Engineer: The target is the protein component of ribonuclease P from an Omnitrophica bacterium: MTKGSFTRKEHLKKNSLIRAVFDKGTPLKAKFITVYILKRKTDTQPNRVAFIIRKRLCDKRAVLRNRFRRVLREAYRRRKHLLSGGHDLIILGATIKKDTKSPVIERELRDVFKKYCKK

The starting nanobody, numbered sequentially along its chain, is: QVQLVESGGGSVQAGGSLRLSCAASGYTLSDYAVGWFRQAPGKEREGVAALDGGDGSTYYADSVKGRFTVSLDNAKNTVYLQMNSLKPEDTALYYCAATPGFYPGYLNRRLYDYWGQGTQVTVSA

A model of the two together, with the target as the first chain:
């Protein structure tokens, strides 16, 4: 078992689904990221996630955007266990800096997931 | 802190026009996303139109596209909603809302931190 793995089933890919998460999901704002979480109504299948970096952060440089996306993905892999199945998520890099490392984002995800699950 | 005050509501016959204003104080709206929302009796508050104060981009609900226009006057720190070709189903309490920063989902009411008191729009047949 590859703990912390990230499989194809966990990718949120369709534009219509991504739009639905932005429009109807619960936004949870943190310092460097904002996470949108939408509970799917009738299934407990694996959570699906998209990692999105604001263009303004990267100044259109693909290498920088890909690095930030990897930072978000690594942090998510380590903390995804805190959220039960059946959700579609967007993890948006809102104010990530060049030197922001995955442990910082990991702490933000922990806090966001705990806030989301608290009733 | 940001304060938002709506005005310009009223009664109008179907086919008529109204212009709503949202005056902001405390911060410049160019640093904010600004949205117009409406709530009819017994219904949830829904997004109508929004403006990204940073680059001027606008976004509209399908039900109002081509009839409503949102705009920003930076000098007066005021956002306008021009409502043309009004229909009875546009009858609602209209709210102005703002949030710092620029996040996708401009018609998602949960994104917005600051809200005005609302102004009533009534469209008679």
């Amino acid at each position: 078992m590859t703990k912390g793995s990230f499989t194809r089933k966990e990718h949120l890919k369709k534009n219509s689904l991504i739009r639905a998460v932005f429009d109807k999901g619960t936004p949870l704002k943190a310092k460097f990221i904002t996470v949108y979480i939408l509970k799917r109504k009738t299934d407990t299948q694996p959570n699906r996630v998209a990692f999105i970096i604001r263009k303004r952060l990267c100044d259109k440089r693909a290498v920088l955007r890909n690095r930030f996306r990897r930072v978000l993905r690594e942090a998510y892999r380590r903390r995804k266990h805190l959220l039960s199945g059946g959700h579609d998520l967007i993890i948006l890099g809102a104010t990530i800096k060049k030197d922001t490392k995955s442990p910082v984002i990991e702490r933000e995800l922990r806090d966001v997931f705990k806030k989301y699950c608290k009733k | 802190q940001v304060q938002l005050v709506e005005s310009g509501g009223g009664s109008v016959q179907a086919g008529g026009s109204l212009r709503l204003s949202c005056a902001a104080s405390g911060y410049t709206l160019s640093d904010y996303a600004v949205g117009w929302f409406r709530q009819a009796p017994g219904k949830e508050r829904e997004g109508v139109a929004a403006l990204d104060g940073g680059d001027g981009s606008t976004y509209y609900a399908d039900s109002v596209k081509g009839r409503f226009t949102v705009s920003l006057d930076n000098a007066k720190n005021t956002v306008y909603l021009q409502m043309n070709s009004l229909k009875p189903e546009d009858t609602a309490l209209y709210y102005c809302a703002a949030t710092p920063g620029f996040y996708p989902g401009y018609l998602n009411r949960r994104l917005y931190d600051y809200w005005g008191q609302g102004t009533q729009v009534t469209v008679s047949a």

Analyst: All the structures and binding outcomes here are computed by a model rather than measured.

Engineer: What do Pro100Gly and Gly105Trp do in the nanobody's CDR3?

Analyst: They are predicted to be very harmful. Pro100 has no lasting target contact and Gly105 only grazes target Phe22 and Asp23, yet the variant has no reliable placement. Losing proline's rigidity or adding tryptophan's bulk could disturb the loop.

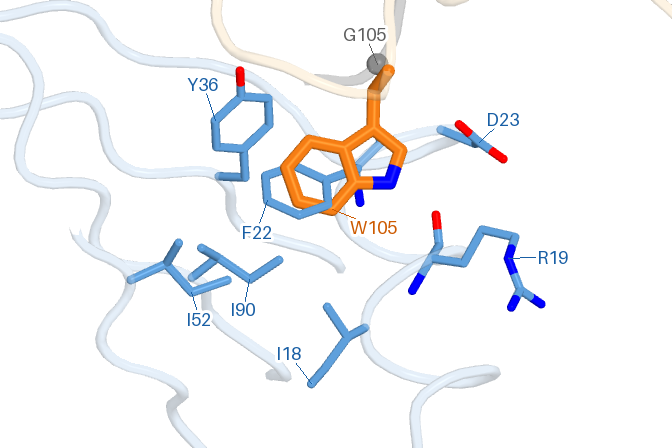
Gly105Trp is overlaid on the earlier pose near target Phe22 and Asp23, with the old side chain gray, the new orange and the target blue. Each close-up shows one of several predicted models, with close polar atoms joined by dashes; some don't hold up in repeat predictions, and the text doesn't count them.

Engineer: And Thr99Ser with Leu111Phe, also in CDR3?

Analyst: Binding is predicted to be much weaker. Originally Thr99 and the Leu111 backbone hydrogen-bond to target Lys29, while Leu111 rests against target Pro27. The variant's position is uncertain. Serine keeps a hydroxyl, so the rigid phenylalanine ring is a plausible, unproven cause.

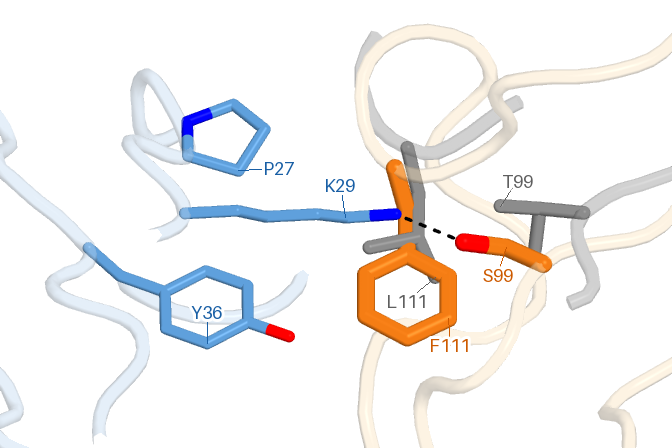
Leu111Phe and Thr99Ser are shown with target Pro27, Lys29 and Tyr36.

Engineer: What about Asp31Thr in CDR1 and Pro104Gly in CDR3?

Analyst: This pair is predicted to be helpful and becomes the running best. Position 31 makes no steady contact either way. Gly104 gives up proline's contact with target Phe22 and Leu92 but keeps the backbone hydrogen bond to target Tyr36. In CDR2, Asp52 gains a salt bridge to target Arg54, and Asp55 settles against target Arg56. Added flexibility may let the binder seat better, though neither mutation is isolated.

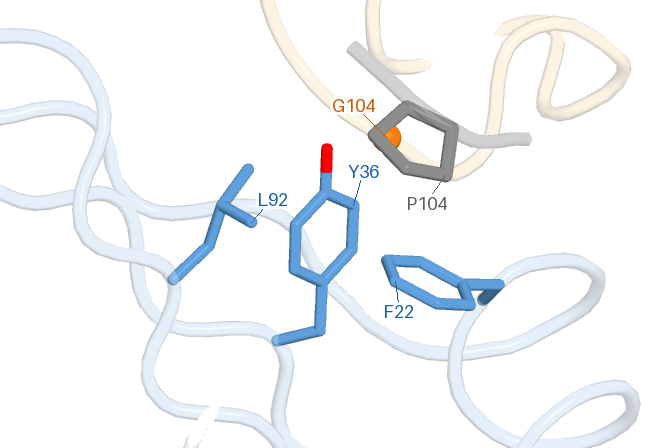
Pro104Gly is shown with target Phe22, Tyr36 and Leu92.

Engineer: On that background, how do Phe102Pro and Tyr103His fare in CDR3?

Analyst: The variant is predicted to bind more tightly, so both carry forward. Phe102 lay against target Arg54 and Arg56, whereas proline meets target Thr95. His103 keeps tyrosine's contact with target Lys29, loses target Thr34, and takes over the backbone hydrogen bond to Arg54 from position 102. Binder Tyr106 gains a hydrogen bond to Arg54, and binder Leu111 now leans on Lys29. Smaller residues may let the loop fit more closely.

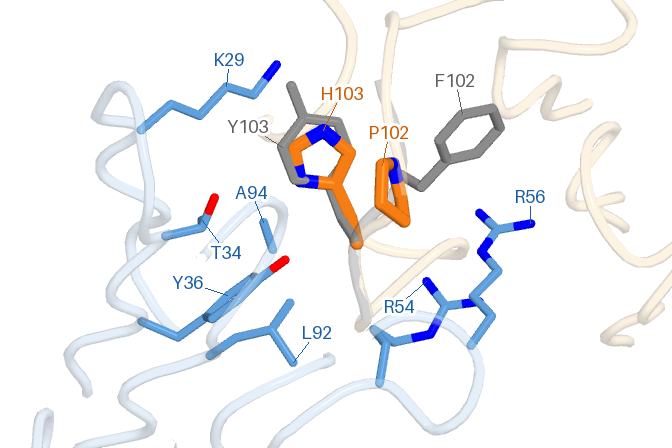
Tyr103His and Phe102Pro are shown with target Lys29, Thr34, Arg54 and Arg56.

Engineer: Suppose the reversal His103Tyr comes with Tyr106Leu.

Analyst: That is predicted to be very harmful. Tyr103 still touches target Lys29 but lacks the backbone bond to target Arg54, and leucine has no hydroxyl to replace Tyr106's bond to that arginine. The binder's Asp52 also loses its salt bridge to target Arg56, and its Thr99 loses the bond to Lys29. The polar network seems to loosen as a whole.

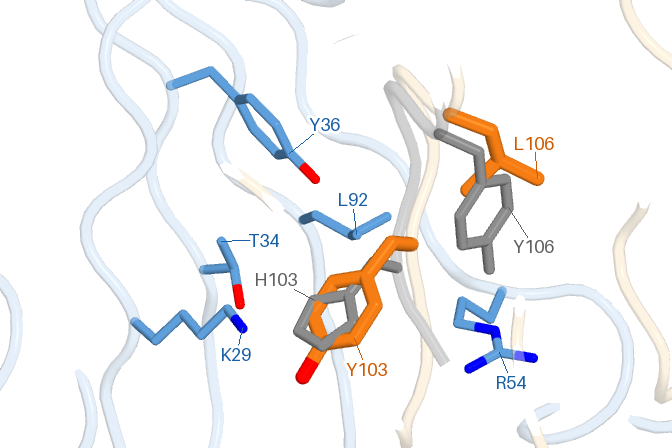
His103Tyr and Tyr106Leu are shown with target Lys29, Tyr36 and Arg54.

Engineer: What happens with Gly105Leu and Arg110Lys in CDR3?

Analyst: Much weaker binding is predicted. Arg110 hydrogen-bonds to target Thr26 and the backbone of target Lys24 and Gly25; lysine keeps only its contact with target Pro27. Leu105 brushes target Arg19 instead of Phe22. The backbone bond to target Tyr36 shifts from binder Gly104 to His103, which releases target Arg54, suggesting that the loop has slipped.

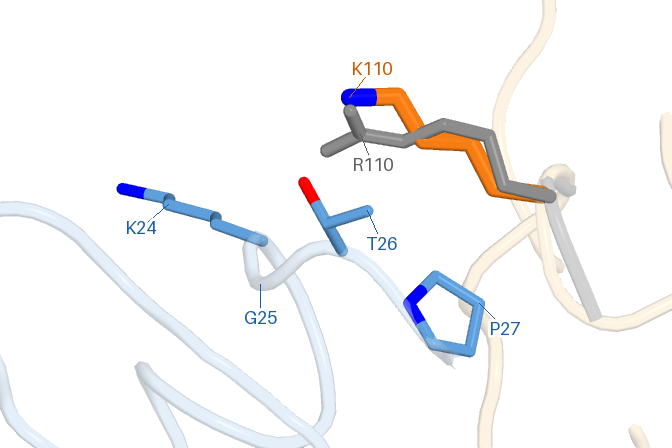
Arg110Lys is shown with target Lys24, Gly25, Thr26 and Pro27.

Engineer: And Asp55Arg with Arg110His?

Analyst: They are predicted to be harmful. Asp55's salt bridge with target Arg54 becomes a meeting of positive charges, which probably repel, and binder Asp52 loses target Arg56. His110 stays against target Pro27 without arginine's hydrogen bonds. A new contact between binder Pro102 and target Ala94 apparently cannot compensate.

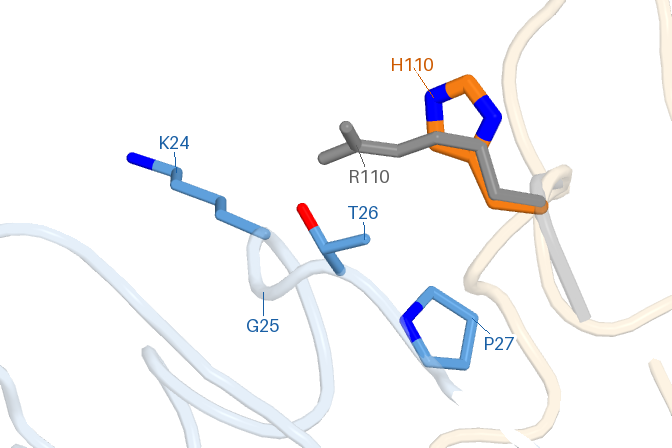
Arg110His is shown with target Lys24, Gly25, Thr26 and Pro27.

Engineer: How about His103Trp and Asn108Leu in CDR3?

Analyst: This variant is predicted to bind far more weakly, with no dependable placement. Asn108 lies against target Asp23 and hydrogen-bonds to the backbone of target Phe22 and Gly25, which leucine's side chain cannot do. Tryptophan may also crowd His103's spot between target Lys29 and Arg54.

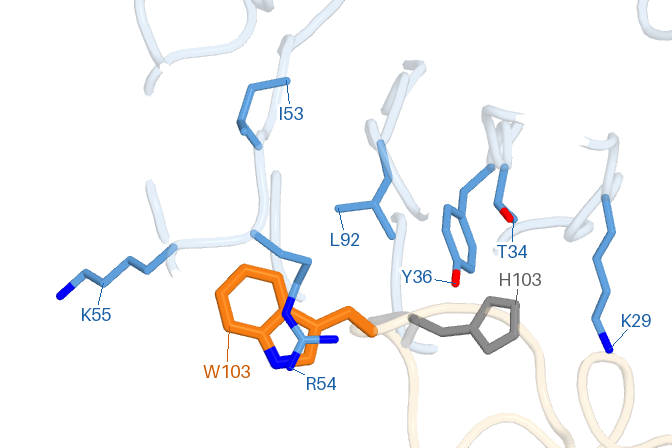
His103Trp is overlaid on the earlier pose near target Lys29, Thr34 and Arg54.

Engineer: What if Leu111Phe is paired with Asp113Asn, also in CDR3?

Analyst: The pair is predicted to be very harmful, leaving the binding position unresolved. Both original residues hold target Lys29, Leu111 through close contact and a backbone bond, Asp113 through a salt bridge. Asparagine removes that charge, and phenylalanine may again fit poorly.

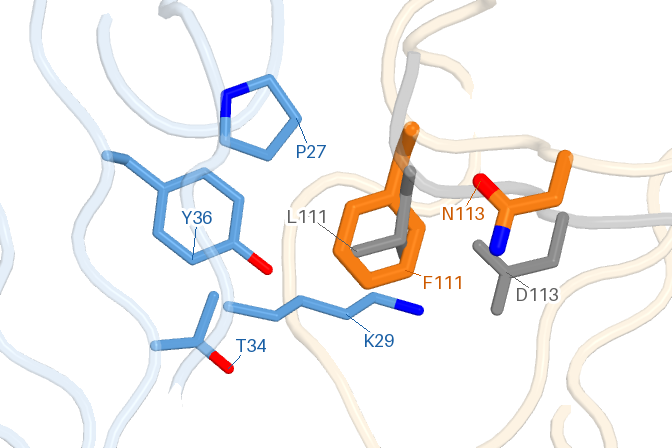
Leu111Phe and Asp113Asn are shown with target Pro27, Lys29 and Tyr36.

Engineer: What about Gly105Met with Arg110Glu?

Analyst: Predicted binding is much weaker, and no clear arrangement emerges. Glutamate cannot donate hydrogen bonds to the backbone of target Lys24 and Gly25 as Arg110 does. Methionine adds bulk beside target Phe22, where glycine may be needed.

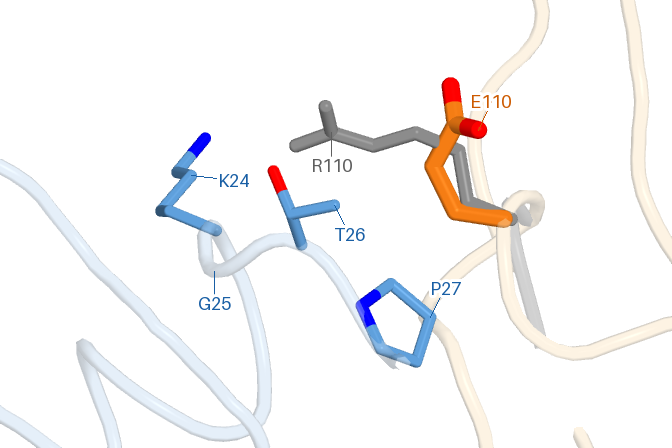
Arg110Glu is overlaid on the earlier pose near target Lys24, Gly25 and Thr26.

Engineer: And Asp55Gly with Gly105Arg?

Analyst: Together they are predicted to be very harmful. Gly55 loses the salt bridge to target Arg54 and only skims target Arg56. Arg105 lies against target Phe22 and pairs with target Asp23, but also approaches the positive target Arg19. A new salt bridge does not ensure a better design.

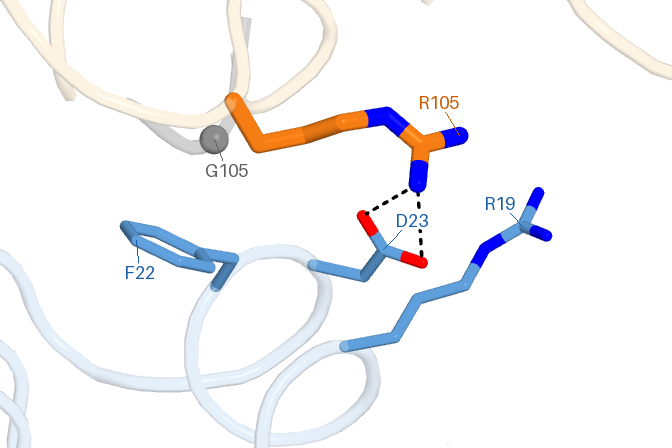
Gly105Arg is shown with target Arg19, Phe22 and Asp23.

Engineer: How does Asp55Asn combine with Arg110Lys?

Analyst: It is predicted to be harmless, though no gain, so the running best stays. Asn55 trades the salt bridge for faint contact with target Arg54 and Arg56, and Lys110 keeps only target Pro27. Target Arg19 loses both an attraction to binder Asp62 and a repulsion from binder Lys65. Since lysine is tolerated here, Gly105Leu looks the likelier cause of the earlier loss with Arg110Lys.

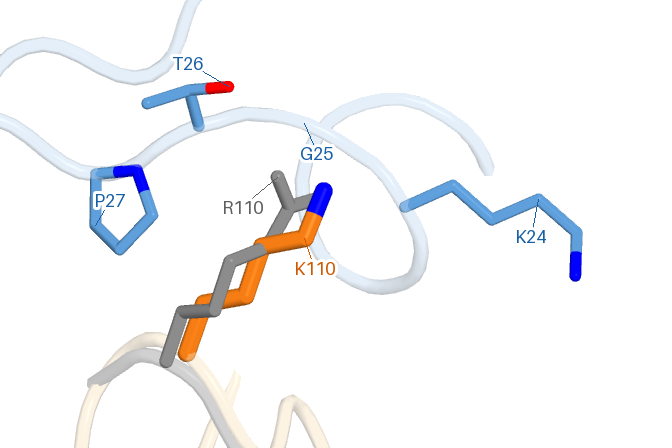
Arg110Lys is shown with target Lys24, Gly25, Thr26 and Pro27.

Engineer: What do Pro102Ile and Arg110Val do?

Analyst: They are predicted to weaken binding greatly, and the model cannot place the variant reliably. Isoleucine removes the backbone constraint of Pro102, beside target Thr95. Valine lacks Arg110's reach and charge near target Thr26 and Pro27. Either could matter.

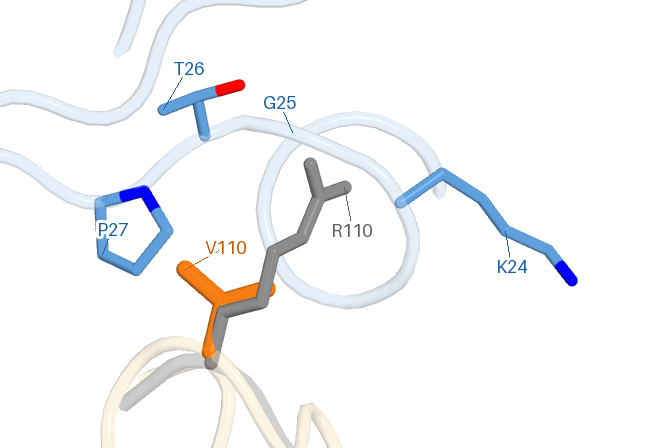
Arg110Val is overlaid on the earlier pose near target Thr26 and Pro27.

Engineer: And Asp52Glu with Asn108Tyr?

Analyst: This variant is predicted to bind far more weakly, again without a trustworthy placement. Asp52 bridges target Arg54 and Arg56, and glutamate's extra length could misplace the charge. Tyrosine is probably too large to reproduce Asn108's bonds to the target backbone.

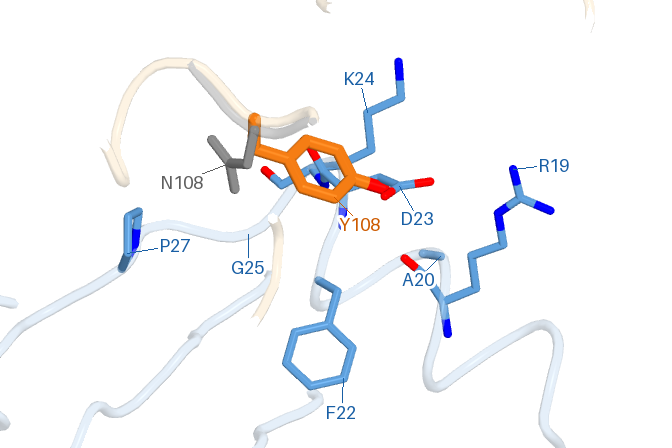
Asn108Tyr is overlaid on the earlier pose near target Phe22, Asp23 and Gly25.

Engineer: What if Asn108Tyr comes with Pro102Glu instead?

Analyst: That too is predicted to be very harmful, with the placement uncertain. Glutamate replaces the compact proline beside target Thr95 with a flexible, charged chain. The shared tyrosine casts suspicion on position 108, without isolating it.

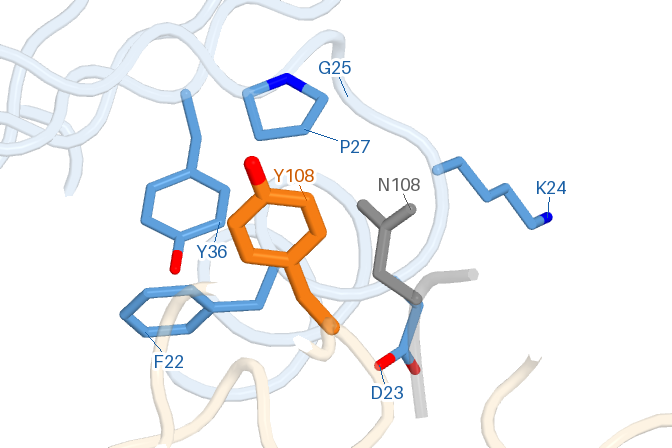
Asn108Tyr is shown with target Phe22, Asp23 and Gly25.

Engineer: How about Tyr106Gln and Asn108Val?

Analyst: Much weaker binding is predicted, with no settled position. Glutamine may not reach target Arg54 as Tyr106 does. Valine is near asparagine's size but cannot match its bonds to target Phe22 and Gly25, so polarity may matter as well as size.

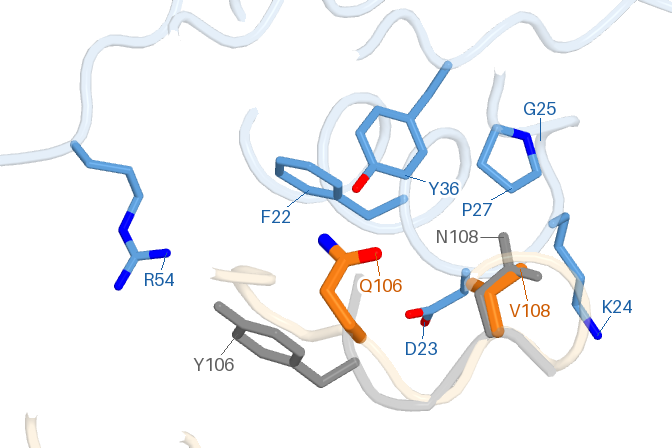
Asn108Val and Tyr106Gln are overlaid on the earlier pose near target Phe22, Gly25 and Arg54.

Engineer: And Gly104Arg with Leu111Met?

Analyst: They are predicted to be very harmful. Both keep their backbone bonds, to target Tyr36 and Lys29 respectively. Arg104 adds contact with target Phe22 and Leu92, and Met111 with target Pro27 and Tyr36. These contacts don't explain the loss, though placing a charge against a hydrophobic patch could be costly.

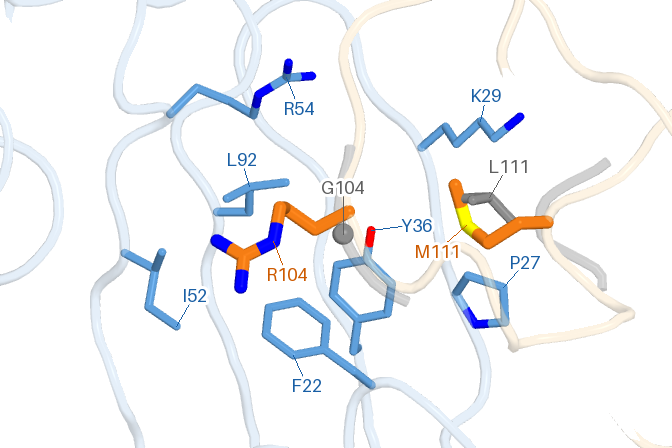
Leu111Met and Gly104Arg are shown with target Phe22, Pro27, Tyr36 and Leu92.

Engineer: What about Thr99Val and His103Gln?

Analyst: The variant is predicted to bind more tightly and becomes the running best. Val99 replaces threonine's hydrogen bond to target Lys29 with nonpolar contact. Gln103 keeps histidine's contact with Lys29 and backbone bond to target Arg54, and its flexible amide adds a hydrogen bond to target Thr34. Binder Pro102 gains target Arg56, while binder Leu111 shifts its side chain from Lys29 to target Pro27. Either mutation may contribute.

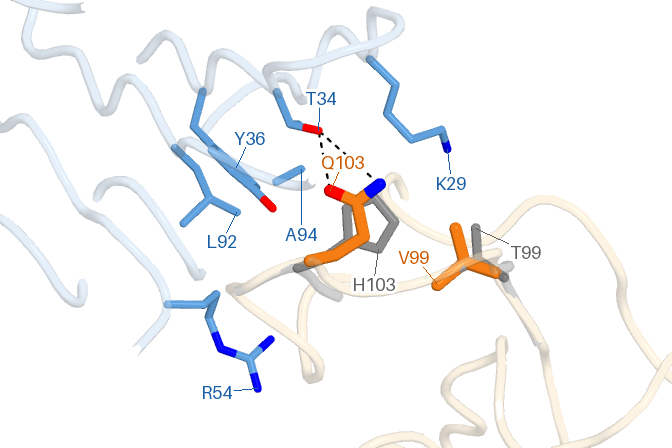
His103Gln and Thr99Val are shown with target Lys29, Thr34 and Arg54.

Engineer: Which design is best overall?

Analyst: That one, carrying Asp31Thr, Thr99Val, Phe102Pro, Tyr103Gln and Pro104Gly. It is predicted to bind far more tightly than the start, with a confidently modelled interface: QVQLVESGGGSVQAGGSLRLSCAASGYTLSTYAVGWFRQAPGKEREGVAALDGGDGSTYYADSVKGRFTVSLDNAKNTVYLQMNSLKPEDTALYYCAAVPGPQGGYLNRRLYDYWGQGTQVTVSA

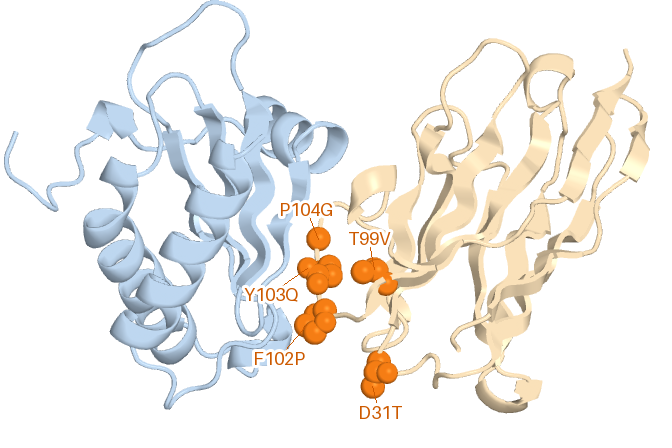
The final complex is shown with the target pale blue, the binder pale orange and the side chains that differ from the start as orange spheres.

Engineer: So what does this target want from a binder?

Analyst: The predictions favor acidic residues facing its positive charges: binder Asp52 and Asp55 at target Arg54 and Arg56, and binder Asp113 at target Lys29. In CDR3, they favor nonpolar Val99 beside Lys29, compact Pro102, and Gln103 and Tyr106 for hydrogen bonds to target Thr34 and Arg54. The binder's Gly104 and Leu111 supply backbone bonds to target Tyr36 and Lys29, its Asn108 grips the target backbone from Phe22 to Gly25, and a long, positive residue at 110 suits target Pro27's surroundings. Asn55 and Lys110 together appear tolerable.

The predictions argue against arginine at binder positions 55 or 104, bulk at 105, large aromatics at 103 or 111, and replacing Asn108 with a hydrophobic or aromatic residue. Because the mutations come in pairs, each single-position preference remains an inference.